Interviewer: How does a small helical binder grip a surface where greasy side chains lie among charged ones? That is the problem at this site on homologous-pairing protein 2 homolog, from Sarcopterygii.

The target sequence is: MSKSKDAAATSVVLKYLNDQNRPYSAQDVFGNLQKEHGLGKTAVVKALEQLAQQGQLKEKVYGKQKIYFADQDQFSAVSDSDLKRLDSQISELSTKVQSVQQSCRQMDSGL

The starting minibinder, 63 residues long, is: PSPEEIAARGQAWFVIDEAMDPRTSKEEVRRLVRKNRRLLERQARKDPVVARAYQGVLRFLRQ

The predicted pose of the binder on its target:
Amino acid sequence: MSKSKDAAATSVVLKYLNDQNRPYSAQDVFGNLQKEHGLGKTAVVKALEQLAQQGQLKEKVYGKQKIYFADQDQFSAVSDSDLKRLDSQISELSTKVQSVQQSCRQMDSGL
Amino acid sequence: PSPEEIAARGQAWFVIDEAMDPRTSKEEVRRLVRKNRRLLERQARKDPVVARAYQGVLRFLRQ
């Protein structure tokens, strides 16, 4: 595998795990990235192992199964008050979406 | 999603991962669940995979 192809695979895999911030097996990462990025399973496995060795991902082994997830040190801890604020923001946005949807339905029926 | 939503997602999974570790005592699993109950319940409502994992931890505690 060429050096530039390895670097591209590593970058794609790292970004995906940081963006999703949930645990994946190598098979899951491969399956999720195959369609959009065309990465082979060998390239994905190599990237995951390299990133874990470099400390940019966390690796955990359960028997023979390996799970990878983002380094949690890059994220701030989320308190109960943060969660309440997030839920309030979701409720407020949901109300706004319902209002917009109702306006759209009124315009459609007036047609 | 917001940075806080992304962080909450990972934080819930970190707690579940620690609770499922065979080296973690039942008493420590109980403490982790109690300390993080709001987070775990919230994230379980958002993601069925989290919900199943959380229910597995709760079943372990009932034994």
């Amino acid at each position: 595998m060429s050096k530039s192809k390895d670097a591209a695979a590593t970058s794609v895999v790292l970004k995906y795990l940081n963006d999703q911030n949930r645990p994946y097996s190598a098979q899951d990462v491969f399956g999720n990235l195959q369609k959009e990025h065309g990465l082979g399973k060998t390239a994905v496995v190599k990237a995951l192992e390299q990133l874990a060795q470099q400390g940019q991902l966390k690796e955990k082994v359960y028997g023979k199964q390996k799970i990878y997830f983002a380094d949690q040190d890059q994220f701030s801890a989320v308190s109960d008050s943060d969660l309440k604020r997030l839920d309030s923001q979701i409720s407020e946005l949901s109300t706004k979406v319902q209002s917009v949807q109702q306006s759209c339905r009124q315009m459609d029926s007036g047609l | 999603p917001s940075p806080e939503e992304i962080a909450a997602r990972g934080q819930a999974w970190f707690v579940i991962d620690e609770a499922m570790d065979p080296r973690t005592s039942k008493e420590e699993v109980r403490r982790l669940v109690r300390k993080n109950r709001r987070l775990l319940e919230r994230q379980a409502r958002k993601d069925p995979v989290v919900a199943r994992a959380y229910q597995g931890v709760l079943r372990f505690l009932r034994q």

Designer: It has to cover the nonpolar patches without leaving charges stranded. The binder's first helix runs from target L86 and V78, past F75 and the N21 loop, to K60 and Y62 on the target's strands. Its second helix meets the target helix bearing D80, L83 and D87. Every structure and outcome here is a computed prediction, and none is confirmed by experiment.

Interviewer: The first trial is G10Y. Binder G10, in the first helix, only grazes target N21 and Q72. What happens to affinity?

Designer: Predicted affinity falls, and the variant has no reliable bound arrangement. Glycine has no side chain, so the helix may lie too close to the target here to admit a ring. The starting design remains the incumbent, meaning the best so far.

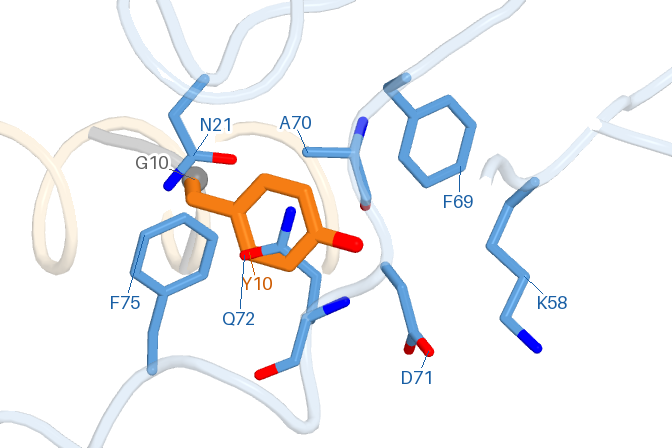
G10Y laid onto the earlier design's pose, with the old residue in grey, the new side chain in orange and target residues, including N21, Q72 and F75, in blue. Throughout, dashed lines are the polar contacts of just the one model drawn; only those that persist from model to model count as bonds in the text.

Interviewer: G10H puts a smaller ring at that same spot beside target N21 and Q72. Does it disrupt association?

Designer: Yes, association is predicted to suffer, again without a dependable placement. Histidine can make hydrogen bonds, but it probably still needs too much room. Glycine stays.

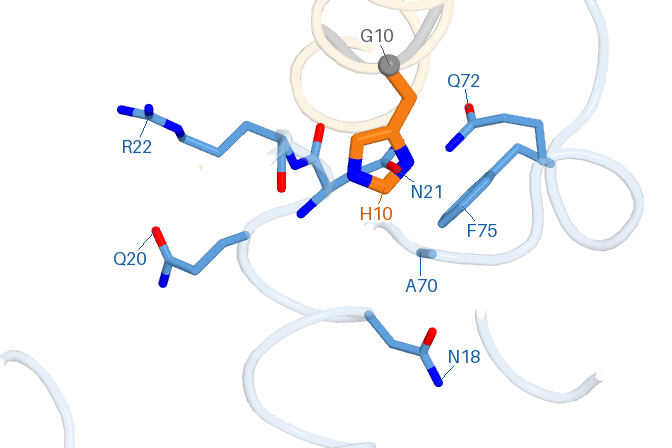
G10H overlaid on the earlier pose, near target N21, R22, Q72 and F75.

Interviewer: Binder I6 rests against target N21 and F75, with a backbone hydrogen bond to N21. True or false: I6F would cost some binding.

Designer: True, the prediction is that binding is lost, and the binder's position becomes uncertain. A long, flat ring may not fit where branched isoleucine does, so I6 is kept.

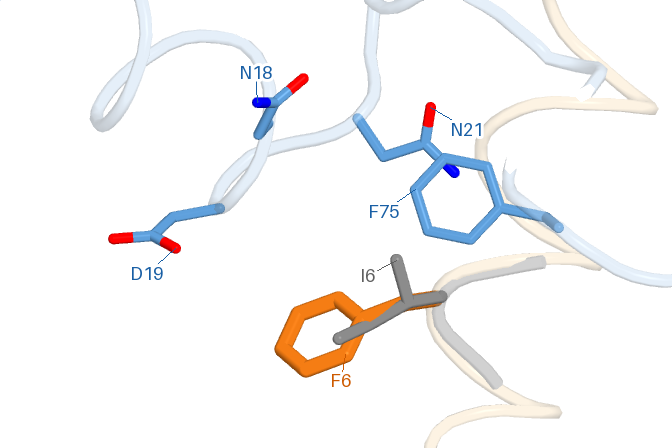
I6F with target N18, D19, N21 and F75.

Interviewer: G10V returns to the glycine that skims target N21 and Q72. Does valine favour binding or disfavour it?

Designer: It disfavours modelled binding, and no trustworthy complex emerges. Since valine fares badly along with both rings, I infer that there is little space for a side chain. The incumbent stands.

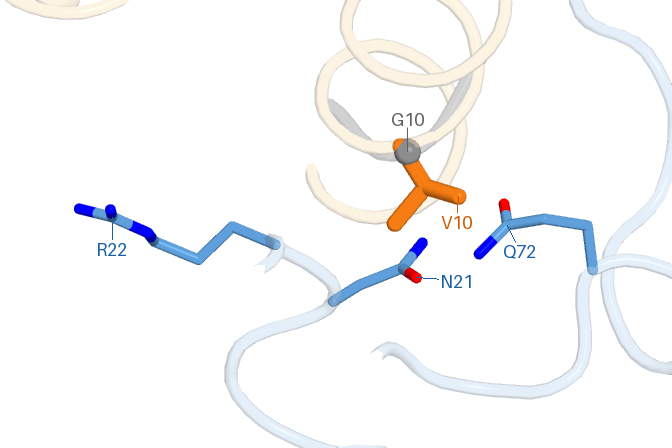
G10V superimposed on the earlier pose, beside target N21, R22 and Q72.

Interviewer: In the binder's second helix, R38 lies against target D80 and L83, forms a salt bridge with D80 and sits near positively charged K84. Good or bad for binding: R38Y?

Designer: Good, by prediction. The tyrosine lies across target D80, L83 and K84 and hydrogen bonds to D87. Elsewhere, binder E4 trades target L86 for V78, and binder R9 meets target N21. Removing the repulsion and adding a ring probably outweighs the lost salt bridge. R38Y is carried forward.

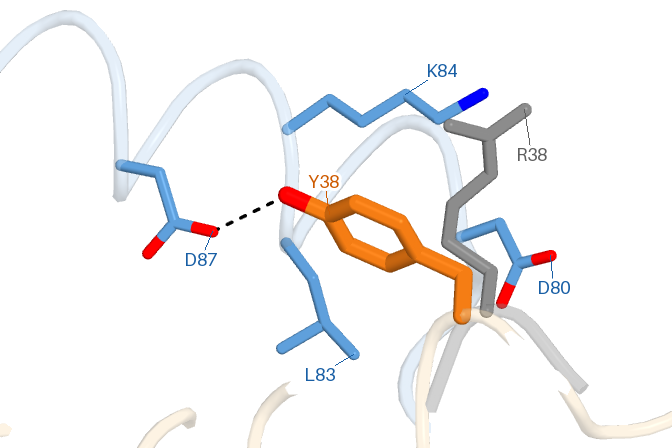
R38Y with target D80, L83, K84 and D87.

Interviewer: G10H now comes on top of R38Y, where the glycine still brushes target N21 and Q72. Does this variant hold on as well as the incumbent?

Designer: No, it is expected to hold on far less well, with no settled placement. The improved second helix apparently cannot offset crowding at the first, so the mutation is dropped.

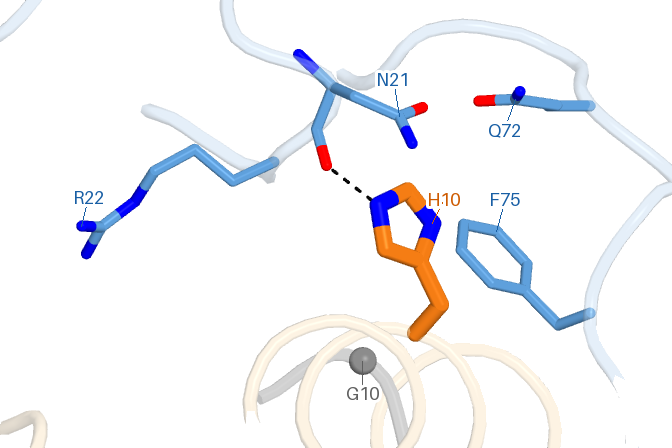
G10H with target N21, R22, Q72 and F75.

Interviewer: Binder F60, in the third helix, has no consistent contact with the target. What happens to affinity with F60M?

Designer: Computed affinity rises. Methionine makes no consistent contact either, although binder A7 picks up packing against target F75, as seen in the starting design. The contacts don't really explain the gain, which might come from how the binder's own helices settle together. The incumbent is now R38Y/F60M.

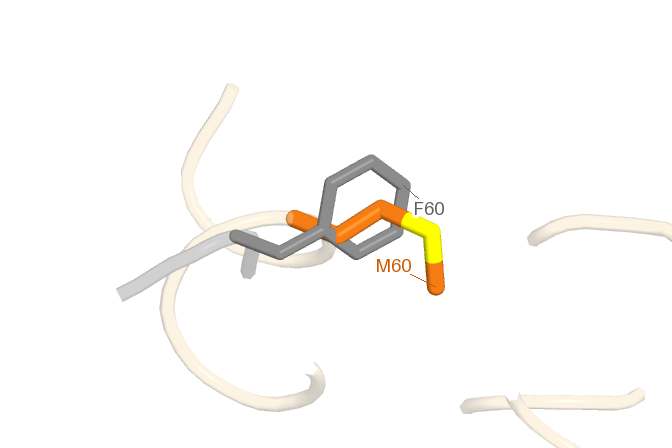
F60M, with no target residue close enough to be drawn.

Interviewer: That binder alanine against target F75 changes in A7L. Does the mutation disrupt association?

Designer: Yes, severely, in the prediction. Leucine reaches target F75 and V78, and binder Q11 meets target A77, but binder I6 loses its packing on F75 and binder R9 its packing on N21. The larger side chain may lever its neighbours away, so a residue can gain contact while the whole interface suffers. A7 stays.

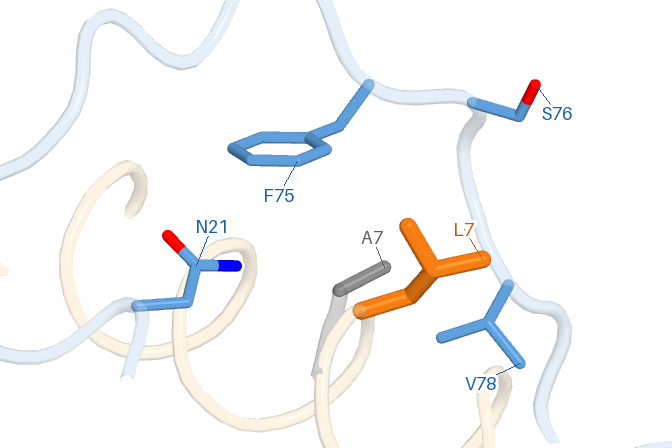
A7L with target N21, F75, S76 and V78.

Interviewer: Next door, binder A8 lightly touches target V78 and L83. True or false: A8K would cost some binding.

Designer: True, a great deal of predicted binding is lost, and the variant cannot be placed reliably. A long, charged side chain is probably hard to accommodate beside those nonpolar residues. The alanine is retained.

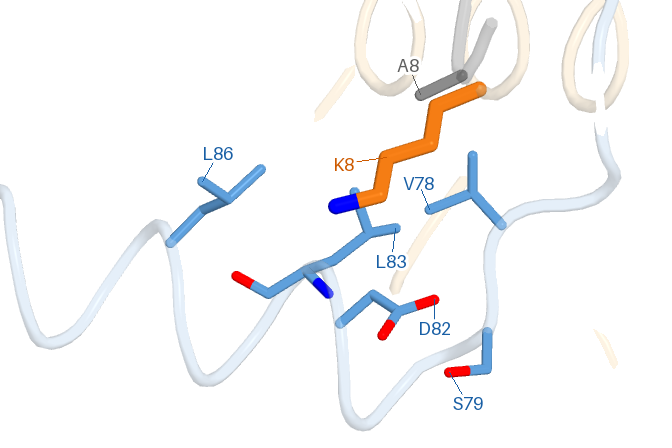
A8K laid onto the earlier pose, near target V78, D82, L83 and L86.

Interviewer: D47, in a binder loop, forms a salt bridge with target R22. Does D47Q favour binding or disfavour it?

Designer: Neither, it seems from the prediction. Glutamine rests against target R22 without the charge pairing. Binder R9 also meets R22, bringing like charges together, and binder W13 gains target I67. These gains and losses may cancel, and the incumbent keeps D47.

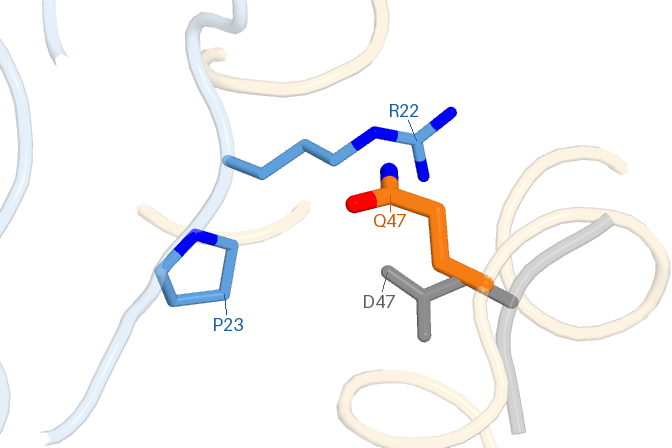
D47Q with target R22 and P23.

Interviewer: Binder L39, in the second helix, leans on target L83. Is L39F good or bad for binding?

Designer: Very bad, as modelled, with no credible bound arrangement. Both side chains are hydrophobic, so shape is the likely difficulty: a rigid ring may not fit where the two leucines meet. L39 remains.

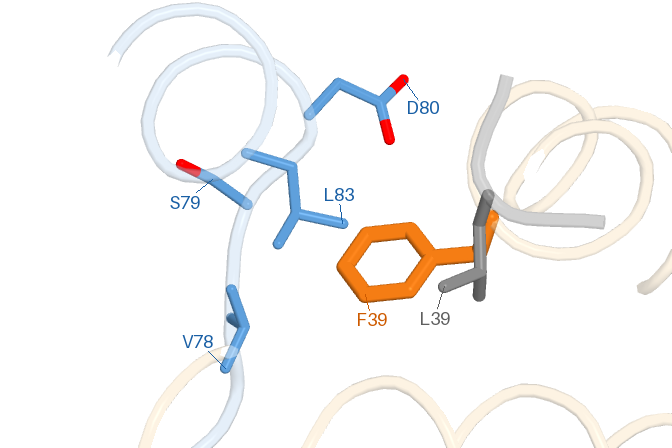
L39F with target V78, S79, D80 and L83.

Interviewer: Binder E5, near the start of the first helix, just brushes target L86. Does the E5K variant hold on as well as before?

Designer: No, its predicted hold is far weaker and its placement is uncertain, so it is set aside. That faint contact doesn't explain so large an effect. Acidic residues tend to stabilise the beginning of a helix, and reversing the charge might unsettle it.

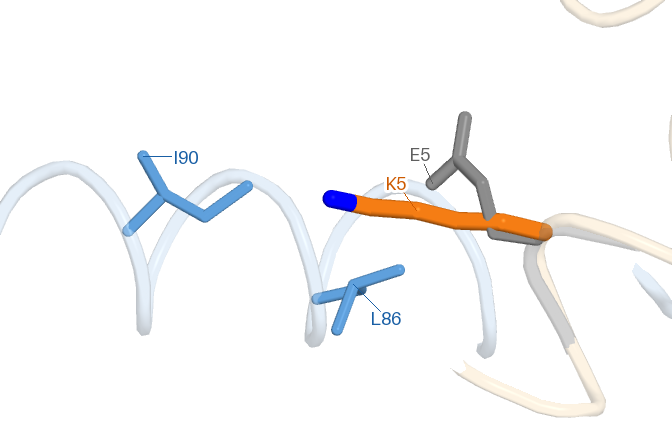
E5K with target L86 and I90.

Interviewer: E5D shortens that same glutamate at the edge of target L86. What happens to affinity?

Designer: Predicted affinity holds steady. Aspartate still grazes L86. Target L83 gains binder A8 and loses binder L39, while binder A7 leaves target F75 and binder G10 loses a backbone hydrogen bond to target N21. Set beside E5K, this suggests that charge matters more than length here. With no clear gain, E5 stays.

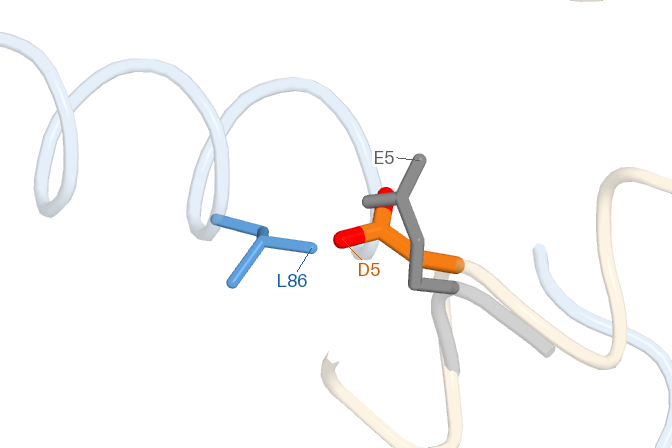
E5D with target L86.

Interviewer: Further along the first helix, binder D17 lies against target K60, forms a salt bridge with it and hydrogen bonds to target Y62. Does D17L disrupt association?

Designer: No, association is predicted to be strongly promoted. Leucine nestles against target P23, Y62 and F69, with a backbone hydrogen bond to Y62. Binder E18 takes up a salt bridge with K60, and binder W13 gains packing on target R22. There are costs: binder E5 approaches the like charge of target D87, binder A7 loses target F75, and target N21 loses its packing with binder R9 and its backbone bond to G10. Probably this largely nonpolar patch suits leucine much better than aspartate, especially as a neighbour can satisfy the lysine. D17L joins the incumbent.

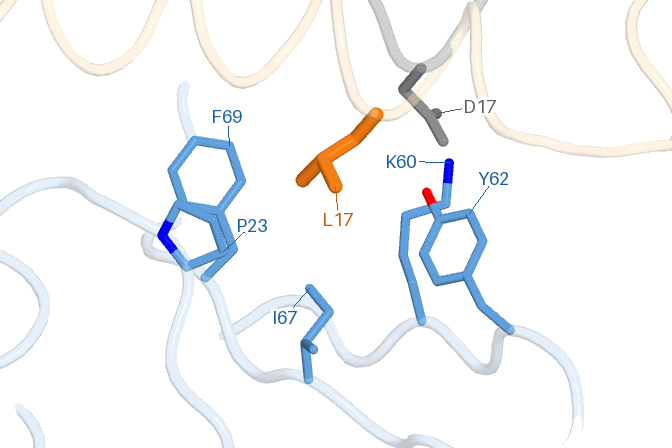
D17L with target P23, K60, Y62, I67 and F69.

Interviewer: Binder Y38 covers target D80, L83 and K84 and hydrogen bonds to D87. True or false: Y38W would cost some binding.

Designer: False; computed binding is retained. Tryptophan covers the same residues without the hydrogen bond. Binder E4 gains target V78, and target L83 exchanges binder L39 for A8. I infer that the aromatic face matters more than the hydroxyl. The incumbent keeps Y38.

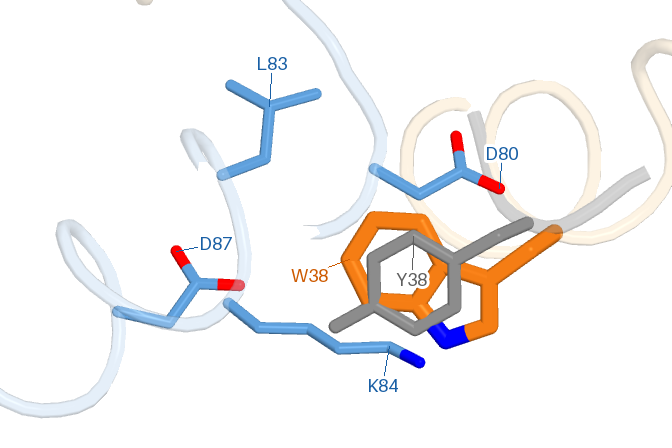
Y38W with target D80, L83, K84 and D87.

Interviewer: Binder E4 now sits near target D82, another negative charge. Does E4I favour binding or disfavour it?

Designer: Neither, as far as the prediction shows. Isoleucine settles against target V78 and L86, but binder E5 loses both its contact with L86 and its unfavourable closeness to target D87, and binder Y38 loses its hydrogen bond to D87. The changes seem to balance, so E4 is kept.

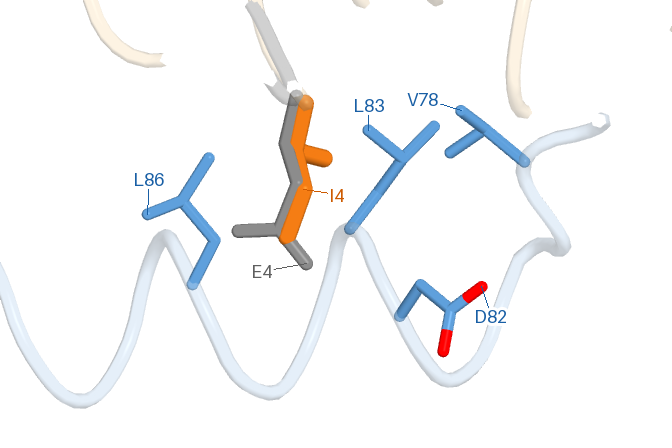
E4I with target V78, D82, L83 and L86.

Interviewer: Which design ranks highest overall?

Designer: D17L/R38Y/F60M, which is predicted to bind far better than the start and has a confidently modelled interface.

Its sequence is: PSPEEIAARGQAWFVILEAMDPRTSKEEVRRLVRKNRYLLERQARKDPVVARAYQGVLRMLRQ

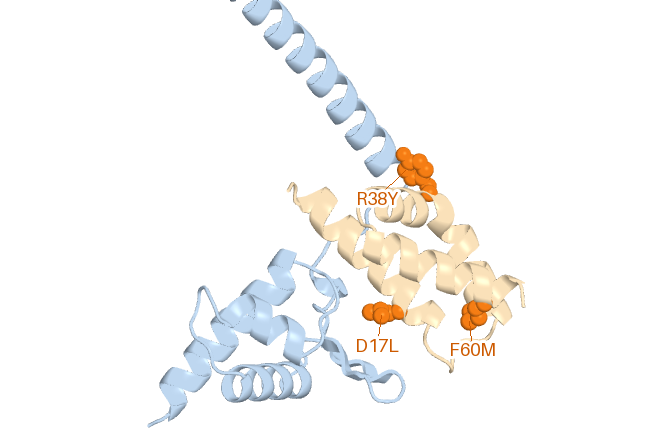
The whole final complex, with the target in pale blue, the binder in pale orange and the side chains of D17L/R38Y/F60M as orange spheres.

Interviewer: So what does this target want from a binder?

Designer: The predictions favour nonpolar packing in two places: leucine at binder position 17, joining W13 against target P23 and F69, and tyrosine or tryptophan at binder position 38, joining L39 against target L83. Complementary charges border these patches, with binder E18 and D21 pairing with target K60, and binder R42 with target D87. Binder I6, R9 and Q11 add hydrogen bonds to target N21, Q20 and V78, respectively. Away from the interface, methionine is preferred to phenylalanine at binder position 60.

They also favour keeping the binder small where its first helix passes close to the target, with glycine at 10 and alanine at 7 and 8, and keeping an acidic residue at 5. What they suggest avoiding is added bulk at those small positions, phenylalanine at 6 or 39, and lysine at 5 or 8.